Researcher: The target is an acyl-CoA thioesterase, or possibly one domain of it.

Target sequence: MMKKSMKESQICIGNLMEPQQANVSGNVHGGEIMKLMDNTAGIVAHRHARSNTVTARVDGLEFIKPIHIGNLVTFEGRLTYVGRSSMEVLVKVYVEDLEIENSKKLALTGYFTMVALDEKGGPKEVPQLLPETPEEERLFSEGKKRYLSRKKN

Starting minibinder: SDAILELARRFEERIRANADDKEIVKRIADEIMREQDRAVDEGASAEELRALTQAQLLALRVLFQ

Structure prediction before any mutation:
């Protein structure tokens, strides 16, 4: 059975927030950020499964800092656990004011459960995940706990 | 199955009808998450999973606006 590392699928995407993504006060709509997080999770899941995927559930959304027009927003996605057809992606969102030194800060996190799909739209088995560092082992262990807690409730 | 799609539509209706009461929307979101878990365990289709997640995202937008 094929195993893949977390690094093979992880991604970092930058977006400069534009006026159409915000209200008149310059605050970026939370729904726009959630859409971009979902897109990021989809890329990670697609790279791991090499097939289409669907978002099955979102957990642990934690809004930490507001996001404004003109901010650079960076989306980092990485796998934390995989089941048979499911994959958990941690998405971290950082915000930065390009004119201010050392202004990059964590703004939002969330966990996305993605399901890989075959050509008929049913669940498809995905490669196993191989953690390679102590931090990756911790992420995997924590992700496994979340996965198991959901299966029996 | 049409049962899951209908359930998702009813969740969205309940969220919209109760958008001013975050305690009620929070309870609906919890119901949705339980149905999402069941749907995943039972191998639900892409369309069914998408529908439940769409309802969840509507609830989350109400709760975190």
């Amino acid at each position: 059975m094929m195993k893949k590392s977390m690094k093979e699928s992880q991604i970092c995407i930058g977006n400069l927030m534009e006026p159409q993504q915000a209200n008149v006060s310059g605050n970026v709509h939370g729904g726009e950020i959630m859409k971009l997080m979902d897109n990021t999770a989809g890329i990670v899941a697609h790279r791991h499964a090499r097939s289409n995927t669907v978002t099955a559930r979102v957990d642990g959304l934690e809004f930490i800092k507001p996001i404004h027009i003109g901010n650079l927003v960076t989306f980092e996605g990485r796998l934390t656990y995989v089941g048979r057809s499911s994959m958990e992606v941690l998405v971290k969102v950082y915000v930065e004011d390009l004119e201010i030194e050392n202004s990059k800060k964590l703004a939002l996190t969330g966990y996305f459960t993605m399901v890989a799909l075959d050509e008929k739209g049913g669940p498809k088995e995905v490669p196993q995940l191989l953690p390679e560092t102590p931090e990756e082992e911790r992420l995997f262990s924590e992700g496994k706990k979340r996965y198991l807690s959901r299966k029996k409730n | 199955s049409d049962a899951i799609l209908e359930l998702a539509r009813r969740f969205e209706e309940r969220i919209r009808a109760n958008a001013d009461d975050k305690e009620i929307v929070k309870r609906i979101a919890d119901e949705i998450m339980r149905e999402q878990d069941r749907a995943v365990d039972e191998g639900a289709s892409a369309e069914e999973l998408r529908a439940l997640t769409q309802a969840q995202l509507l609830a989350l937008r109400v709760l975190f606006q």

Modeller: Nothing here is measured in a lab: every structure and every outcome is a computed prediction.

Researcher: With the starting design as the reference, would Q36E+D37E+Q56S be expected to mature affinity?

Modeller: No, predicted affinity erodes sharply. In the reference, binder Q36 and Q56 hydrogen-bond to the backbone of target A56 and V58, and binder D37 forms a salt bridge with target R57. The mutant cannot be placed reliably, so its contacts are unknown. Glutamate lacks glutamine's hydrogen-bond donor and serine has less reach, which may undo those backbone bonds.

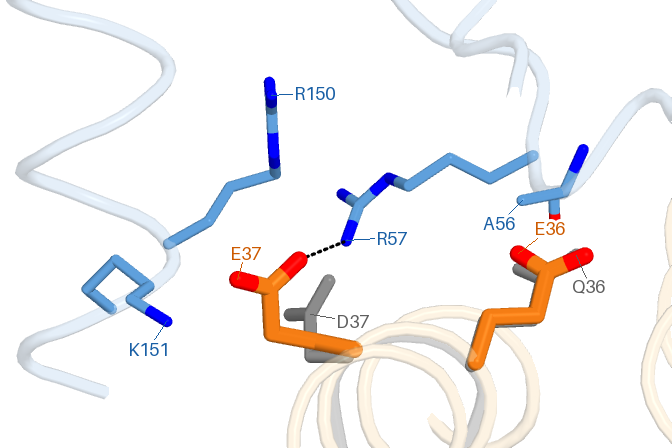
D37E and Q36E near target A56, R57, R150 and K151, with old side chains gray, new ones orange and target residues blue. The close-ups each come from a single predicted structure, whose polar contacts are dashed; a bond that most other predictions lack is treated as absent in the text.

Researcher: Which label do the predictions give R50L+T53W+R61K: beneficial, detrimental or neutral?

Modeller: Neutral, so the reference stays. Binder T53 hydrogen-bonds to the backbone of target T55 and A56. Tryptophan gives that up but lies against target D38, T55, R57, V58 and F112. Binder L50 only grazes target V54, K61 keeps target G31 but loses M34, and binder M33 loses a backbone bond to target R57. The broader packing may offset these losses.

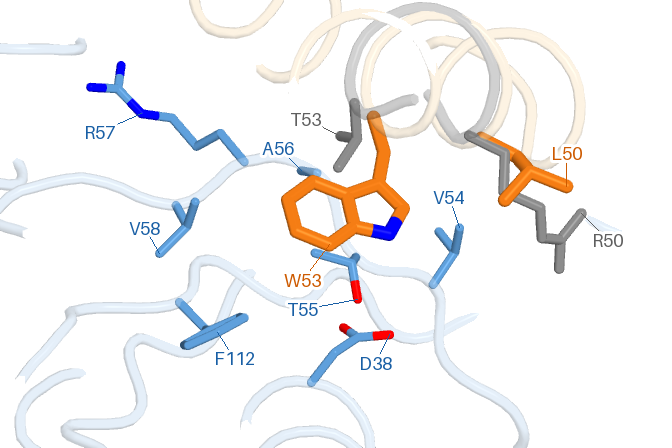
T53W and R50L among target D38, V54, T55, R57, V58 and F112.

Researcher: Is binding predicted to be lost with Q36F+A44L+L49E?

Modeller: Yes, predicted binding declines steeply, and no dependable pose emerges. Binder L49 normally rests on target V54, A56 and V115, a nonpolar patch that probably suits glutamate poorly. Phenylalanine cannot make binder Q36's hydrogen bond, while A44, in the binder's loop, has little contact to lose. The damage cannot be assigned to one mutation.

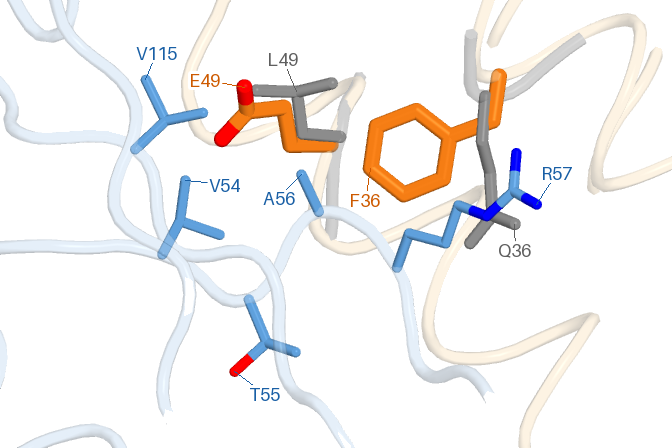
L49E and Q36F laid onto the reference pose, near target V54, A56, R57 and V115.

Researcher: True or false: the F64M mutant is predicted to bind less tightly than the reference.

Modeller: False; it is predicted to bind more tightly and becomes the reference. Near the end of binder helix 3, phenylalanine contacts target F63, whereas methionine reaches both F63 and G30. A flexible nonpolar chain may fit this surface better than a rigid ring. The gain comes even though binder M33 loses its backbone bond to target R57.

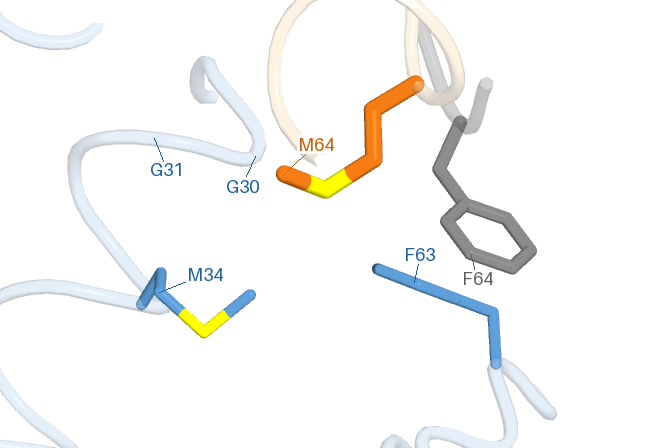
F64M beside target G30, G31, M34 and F63.

Researcher: How does M33L+D41H+S45N stack up against the reference on predicted binding?

Modeller: Ahead of it, so all three carry forward. In binder helix 2, L33 leans on target R57 as methionine did, while H41 gives up the salt bridge to target K151. In the binder's loop, N45 brushes target G121 and G122, and neighbouring binder A46 now settles against that G121. The contacts don't clearly explain the gain.

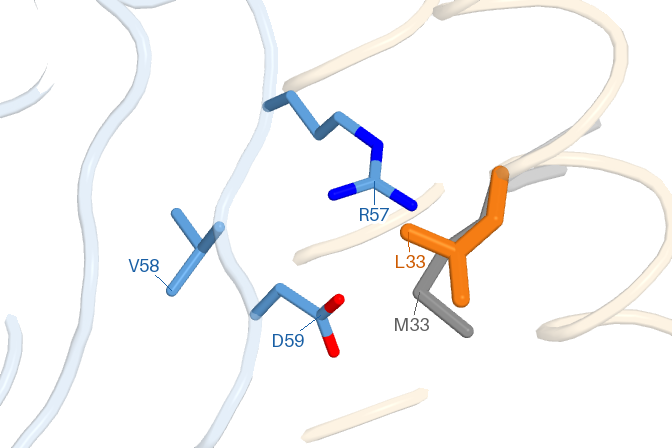
M33L next to target R57, V58 and D59.

Researcher: Say we put A46G+Q56N+R61E into the binder. Predicted gain, loss or no real change?

Modeller: A loss. Binder G46 keeps its backbone bond to target G121, but without alanine's methyl it no longer packs there or on target L117. Binder N56, shorter than glutamine, loses the bond to target V58, although binder L60 gains contact there. Binder position 61 only skims target G31 either way, so the first two mutations are likelier causes.

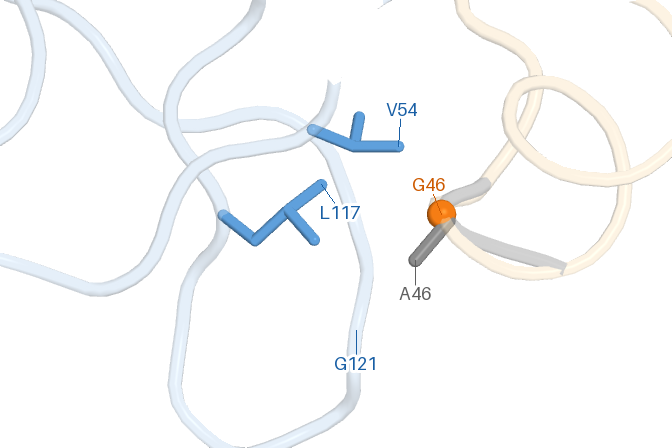
A46G near target V54, L117 and G121.

Researcher: Would D37Y+V40I+R50K count as affinity-maturing in the predictions?

Modeller: No, predicted affinity falls. Binder Y37 lies along target R150 and K151 and bonds to the latter's backbone, but the salt bridge to target R57 is gone. Binder I40 trades target V115 for A56, R57 and T113, and binder K50 stays on target V54. The added contacts may not compensate for removing an acid from this positively charged patch.

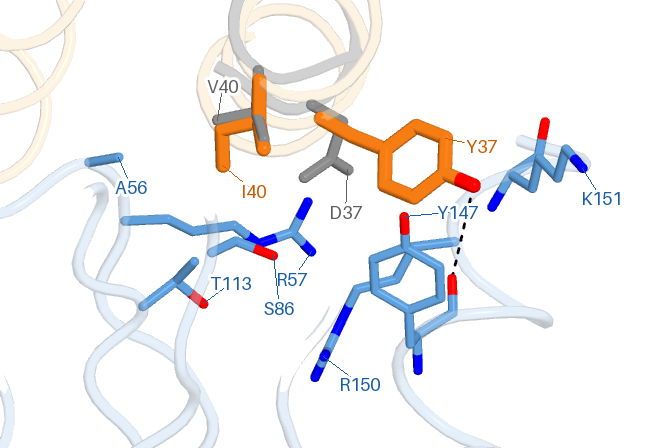
D37Y and V40I among target A56, R57, T113, R150 and K151.

Researcher: Choose a predicted label for L33M+A46D+M64Y: beneficial, detrimental or neutral.

Modeller: Detrimental. Binder M64 touches target G30, M34 and F63 in the current reference, but tyrosine keeps only F63, much like the original phenylalanine. Binder M33 and D46 retain their positions' contacts, though D46 puts a charge against nonpolar target L117. Either the ring or that charge could be responsible.

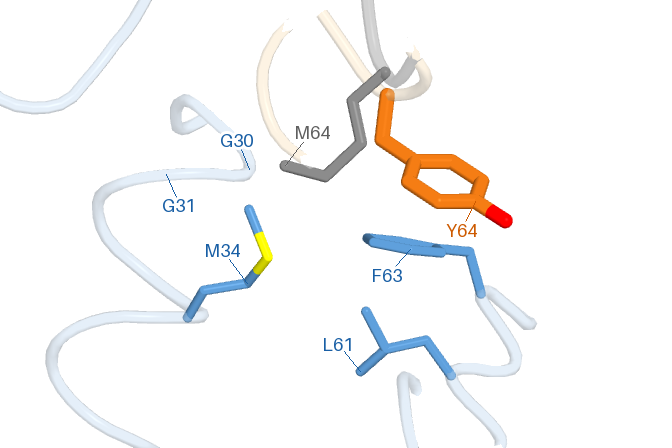
M64Y beside target G30, M34, L61 and F63.

Researcher: Does R34E+D37E+Q56E cost binding in the predictions?

Modeller: Yes, predicted binding declines, and the contacts don't show why. Binder E37 keeps the salt bridge to target R57, E56 still bonds to the backbone of target V58, and E34 loses only a glancing touch on target N153. Preserving the same partners apparently doesn't guarantee an equally good fit.

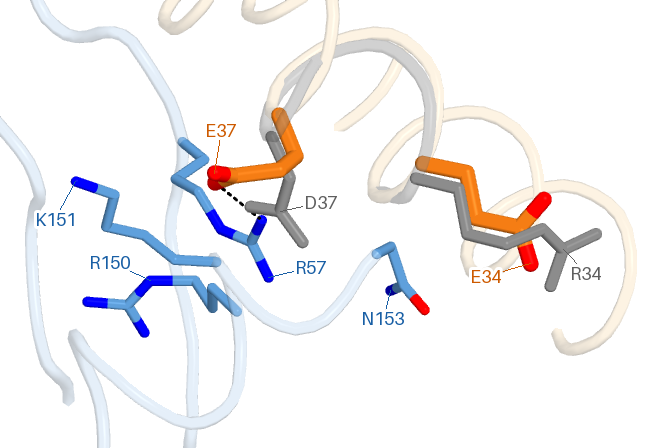
D37E and R34E near target R57, R150, K151 and N153.

Researcher: True or false: predicted binding is weaker with H41V+G43P+L60Q.

Modeller: True, far weaker. Binder V41 and P43 actually make firmer contact with target K151 and P123, and binder Q60 adds target M34 to L61. But this sets a polar amide against nonpolar side chains, and proline may strain the binder's loop by replacing flexible glycine. Binder V40 also slips from target V115 to T113, and binder D37 packs less on target R57.

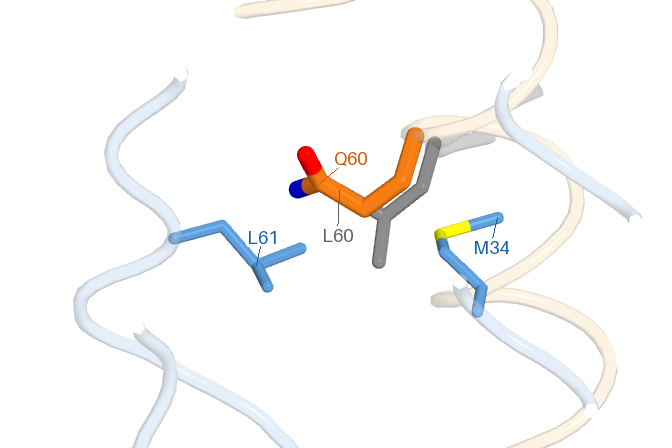
L60Q beside target M34 and L61.

Researcher: Where does A46L+R50K+R61Q stand against the reference on predicted binding?

Modeller: Behind it. Binder L46 keeps alanine's contacts with target L117 and G121 and adds V54, while binder K50 draws away from that valine. Binder Q61 loses arginine's faint contact with target G31. Leucine may crowd its neighbours, or the arginines may matter, but these effects aren't separated.

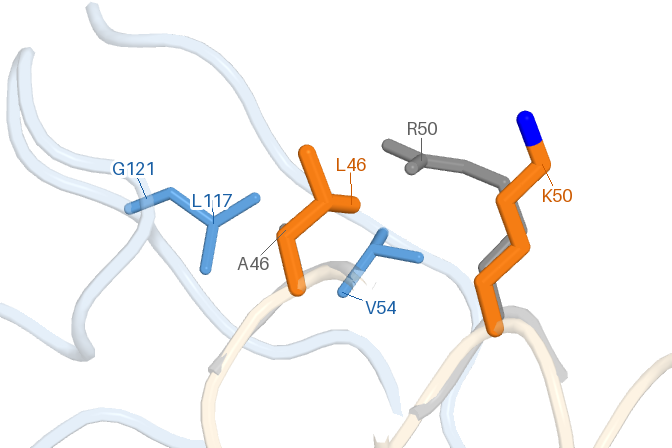
A46L and R50K around target V54, L117 and G121.

Researcher: Suppose the binder carries L57I alone. Is the prediction a gain, a loss or no real change?

Modeller: No real change, and leucine stays. Both side chains sit in binder helix 3 and only graze target M34, so shifting the branch point probably has little to disturb in this reference.

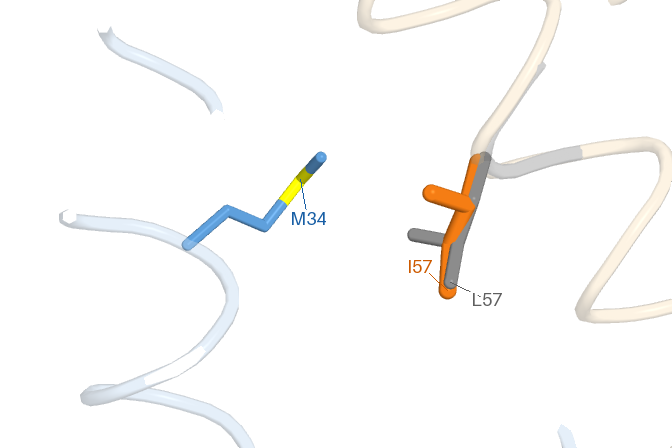
L57I near target M34.

Researcher: Is V40I+H41D+L60Y expected to mature affinity?

Modeller: Yes, predicted affinity improves, and this becomes the reference. Binder L60 rests on target L61 alone; tyrosine spans target M34, V58 and L61 and hydrogen-bonds to V58's backbone, suiting a nonpolar surface with a polar foothold. Binder D41 restores the salt bridge to target K151, and I40 moves from target V115 to A56. Binder D37 also gains a bridge to target R150, and binder L57 closes on target M34. The three mutations share the credit.

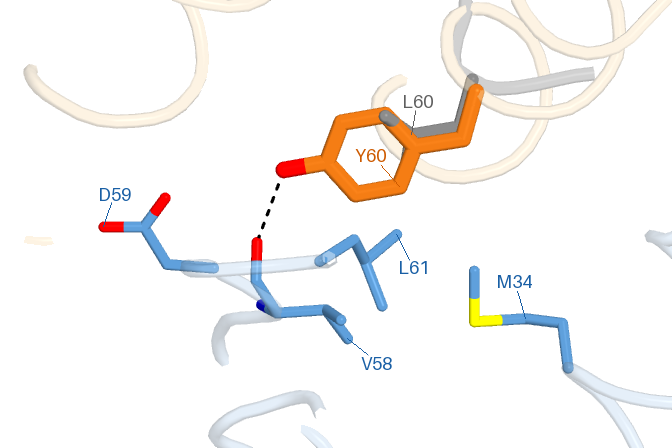
L60Y among target M34, V58, D59 and L61.

Researcher: Is D37N+Q56Y+M64W predicted to be beneficial, detrimental or neutral?

Modeller: Strongly detrimental. Binder N37 hydrogen-bonds to target R57 but, being uncharged, loses the salt bridges to both R57 and R150. Binder Y56 loses its bond to target V58, and binder Y60 comes away from that residue too. Binder W64 swaps target M34 for L108. Losing several polar anchors together probably explains much of the drop.

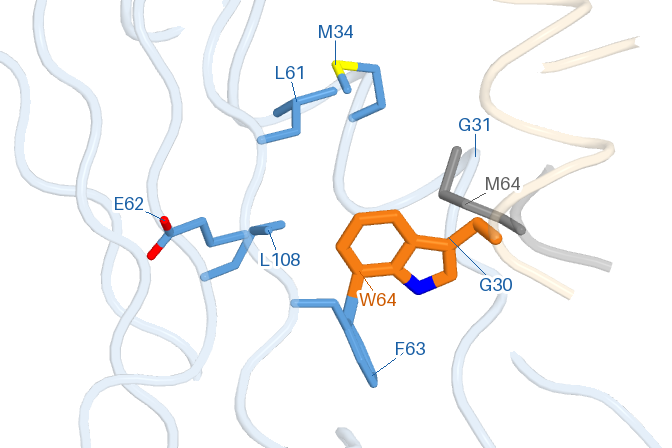
M64W among target G30, M34, F63 and L108.

Researcher: Would we expect to lose binding with D41H+T53S+L57I?

Modeller: Yes, predicted binding declines. Binder H41 loses the bridge to target K151, and binder D37 loses its bridge to target R150. Binder S53 bonds to target T55 but no longer A56, and binder I57 loosens from target M34. Histidine at binder position 41 was part of an earlier gain, so either its effect depends on context or the accompanying mutations decide the outcome.

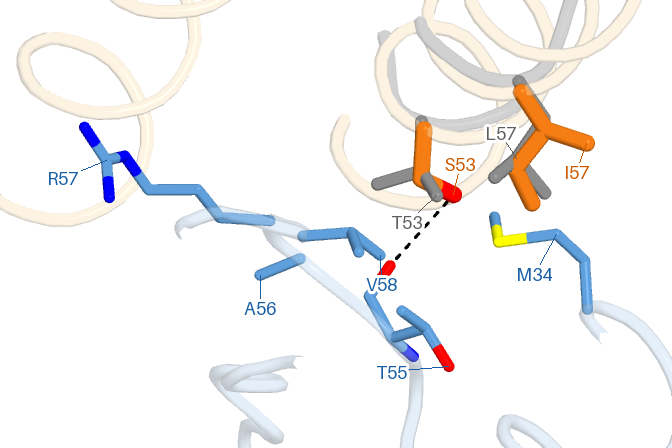
T53S and L57I near target M34, T55, A56 and V58.

Researcher: True or false: T53S+Q56N+L57I is modelled as binding less tightly than the reference.

Modeller: True, it is modelled as weaker. Binder S53 again lacks the bond to target A56, though it packs there. Binder N56 keeps its bond to target V58 this time, and binder I57 still meets target M34. The missing bond is a plausible cost, but T53W was tolerated with neither of threonine's bonds, perhaps because it supplied much more packing.

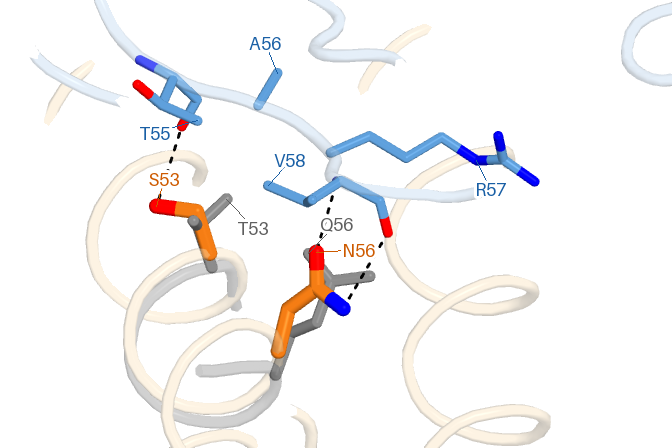
T53S and Q56N along target T55, A56, R57 and V58.

Researcher: How does E35D compare with the reference on predicted binding?

Modeller: Roughly level, so glutamate stays. Neither acid at this position in binder helix 2 makes lasting contact with the target, and the charge is unchanged.

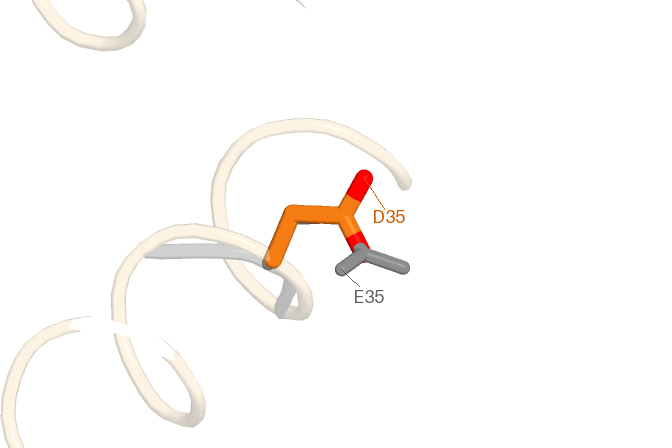
E35D, with no target residue close enough to be drawn.

Researcher: Say we introduce L33Y+I40M+L49Y. Predicted gain, loss or no real change?

Modeller: A loss. Binder Y33 adds a hydrogen bond to target D59, M40 reaches beyond target A56 to R57 and R150, and Y49 keeps leucine's partners. However, binder D41 loses its bridge to target K151, and binder D37 and A46 lose packing on target R57 and L117. The larger side chains may push established contacts apart.

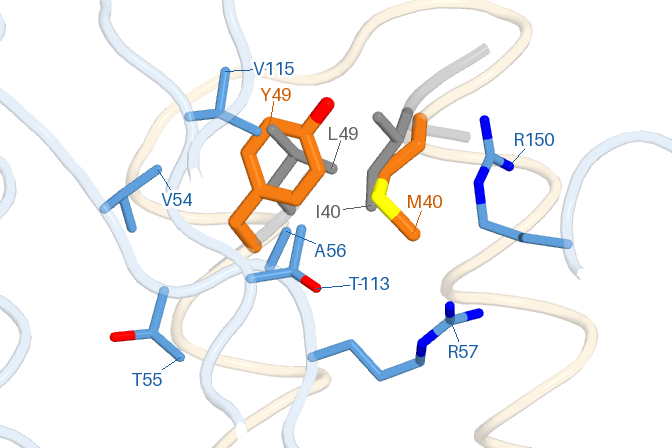
L49Y and I40M among target V54, A56, R57, V115 and R150.

Researcher: Which design is best overall?

Modeller: The reference that V40I+H41D+L60Y produced. It differs from the start by M33L+V40I+S45N+L60Y+F64M, has a confidently modelled interface and is predicted to bind far better.

Final sequence: SDAILELARRFEERIRANADDKEIVKRIADEILREQDRAIDEGANAEELRALTQAQLLAYRVLMQ

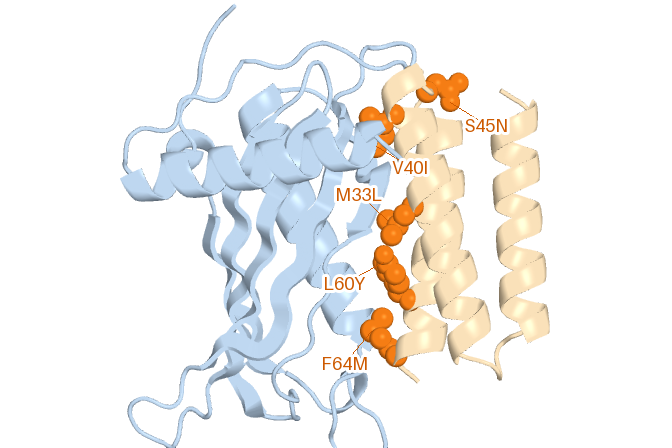
The final complex, with the target pale blue, the binder pale orange and side chains that differ from the start as orange spheres.

Researcher: What does this target want from a binder?

Modeller: The predictions favor hydrogen bonds to the target's strand backbone from T55 to V58, supplied by binder Q36, T53, Q56 and Y60. They favor an acid facing the target's positive patch, especially binder D37 against target R57 and R150. Binder D41 can pair with target K151, though it seems more dispensable.

Nonpolar contacts complete the interface: binder L33 on target R57 and D59, a small A46 against target L117 and G121, and I40 and L49 on the patch formed by target V54, A56 and V115. Further along, binder Y60 covers target M34, V58 and L61, and flexible M64 fits against target G30, M34 and F63.

Only F64M shows a predicted gain on its own, so the other preferences are inferred from combinations. The predictions argue against replacing binder Q36, D37 or Q56, shrinking T53, putting charge at 46 or 49, a polar amide at 60 or a ring at 64, and adding bulk that displaces existing anchors.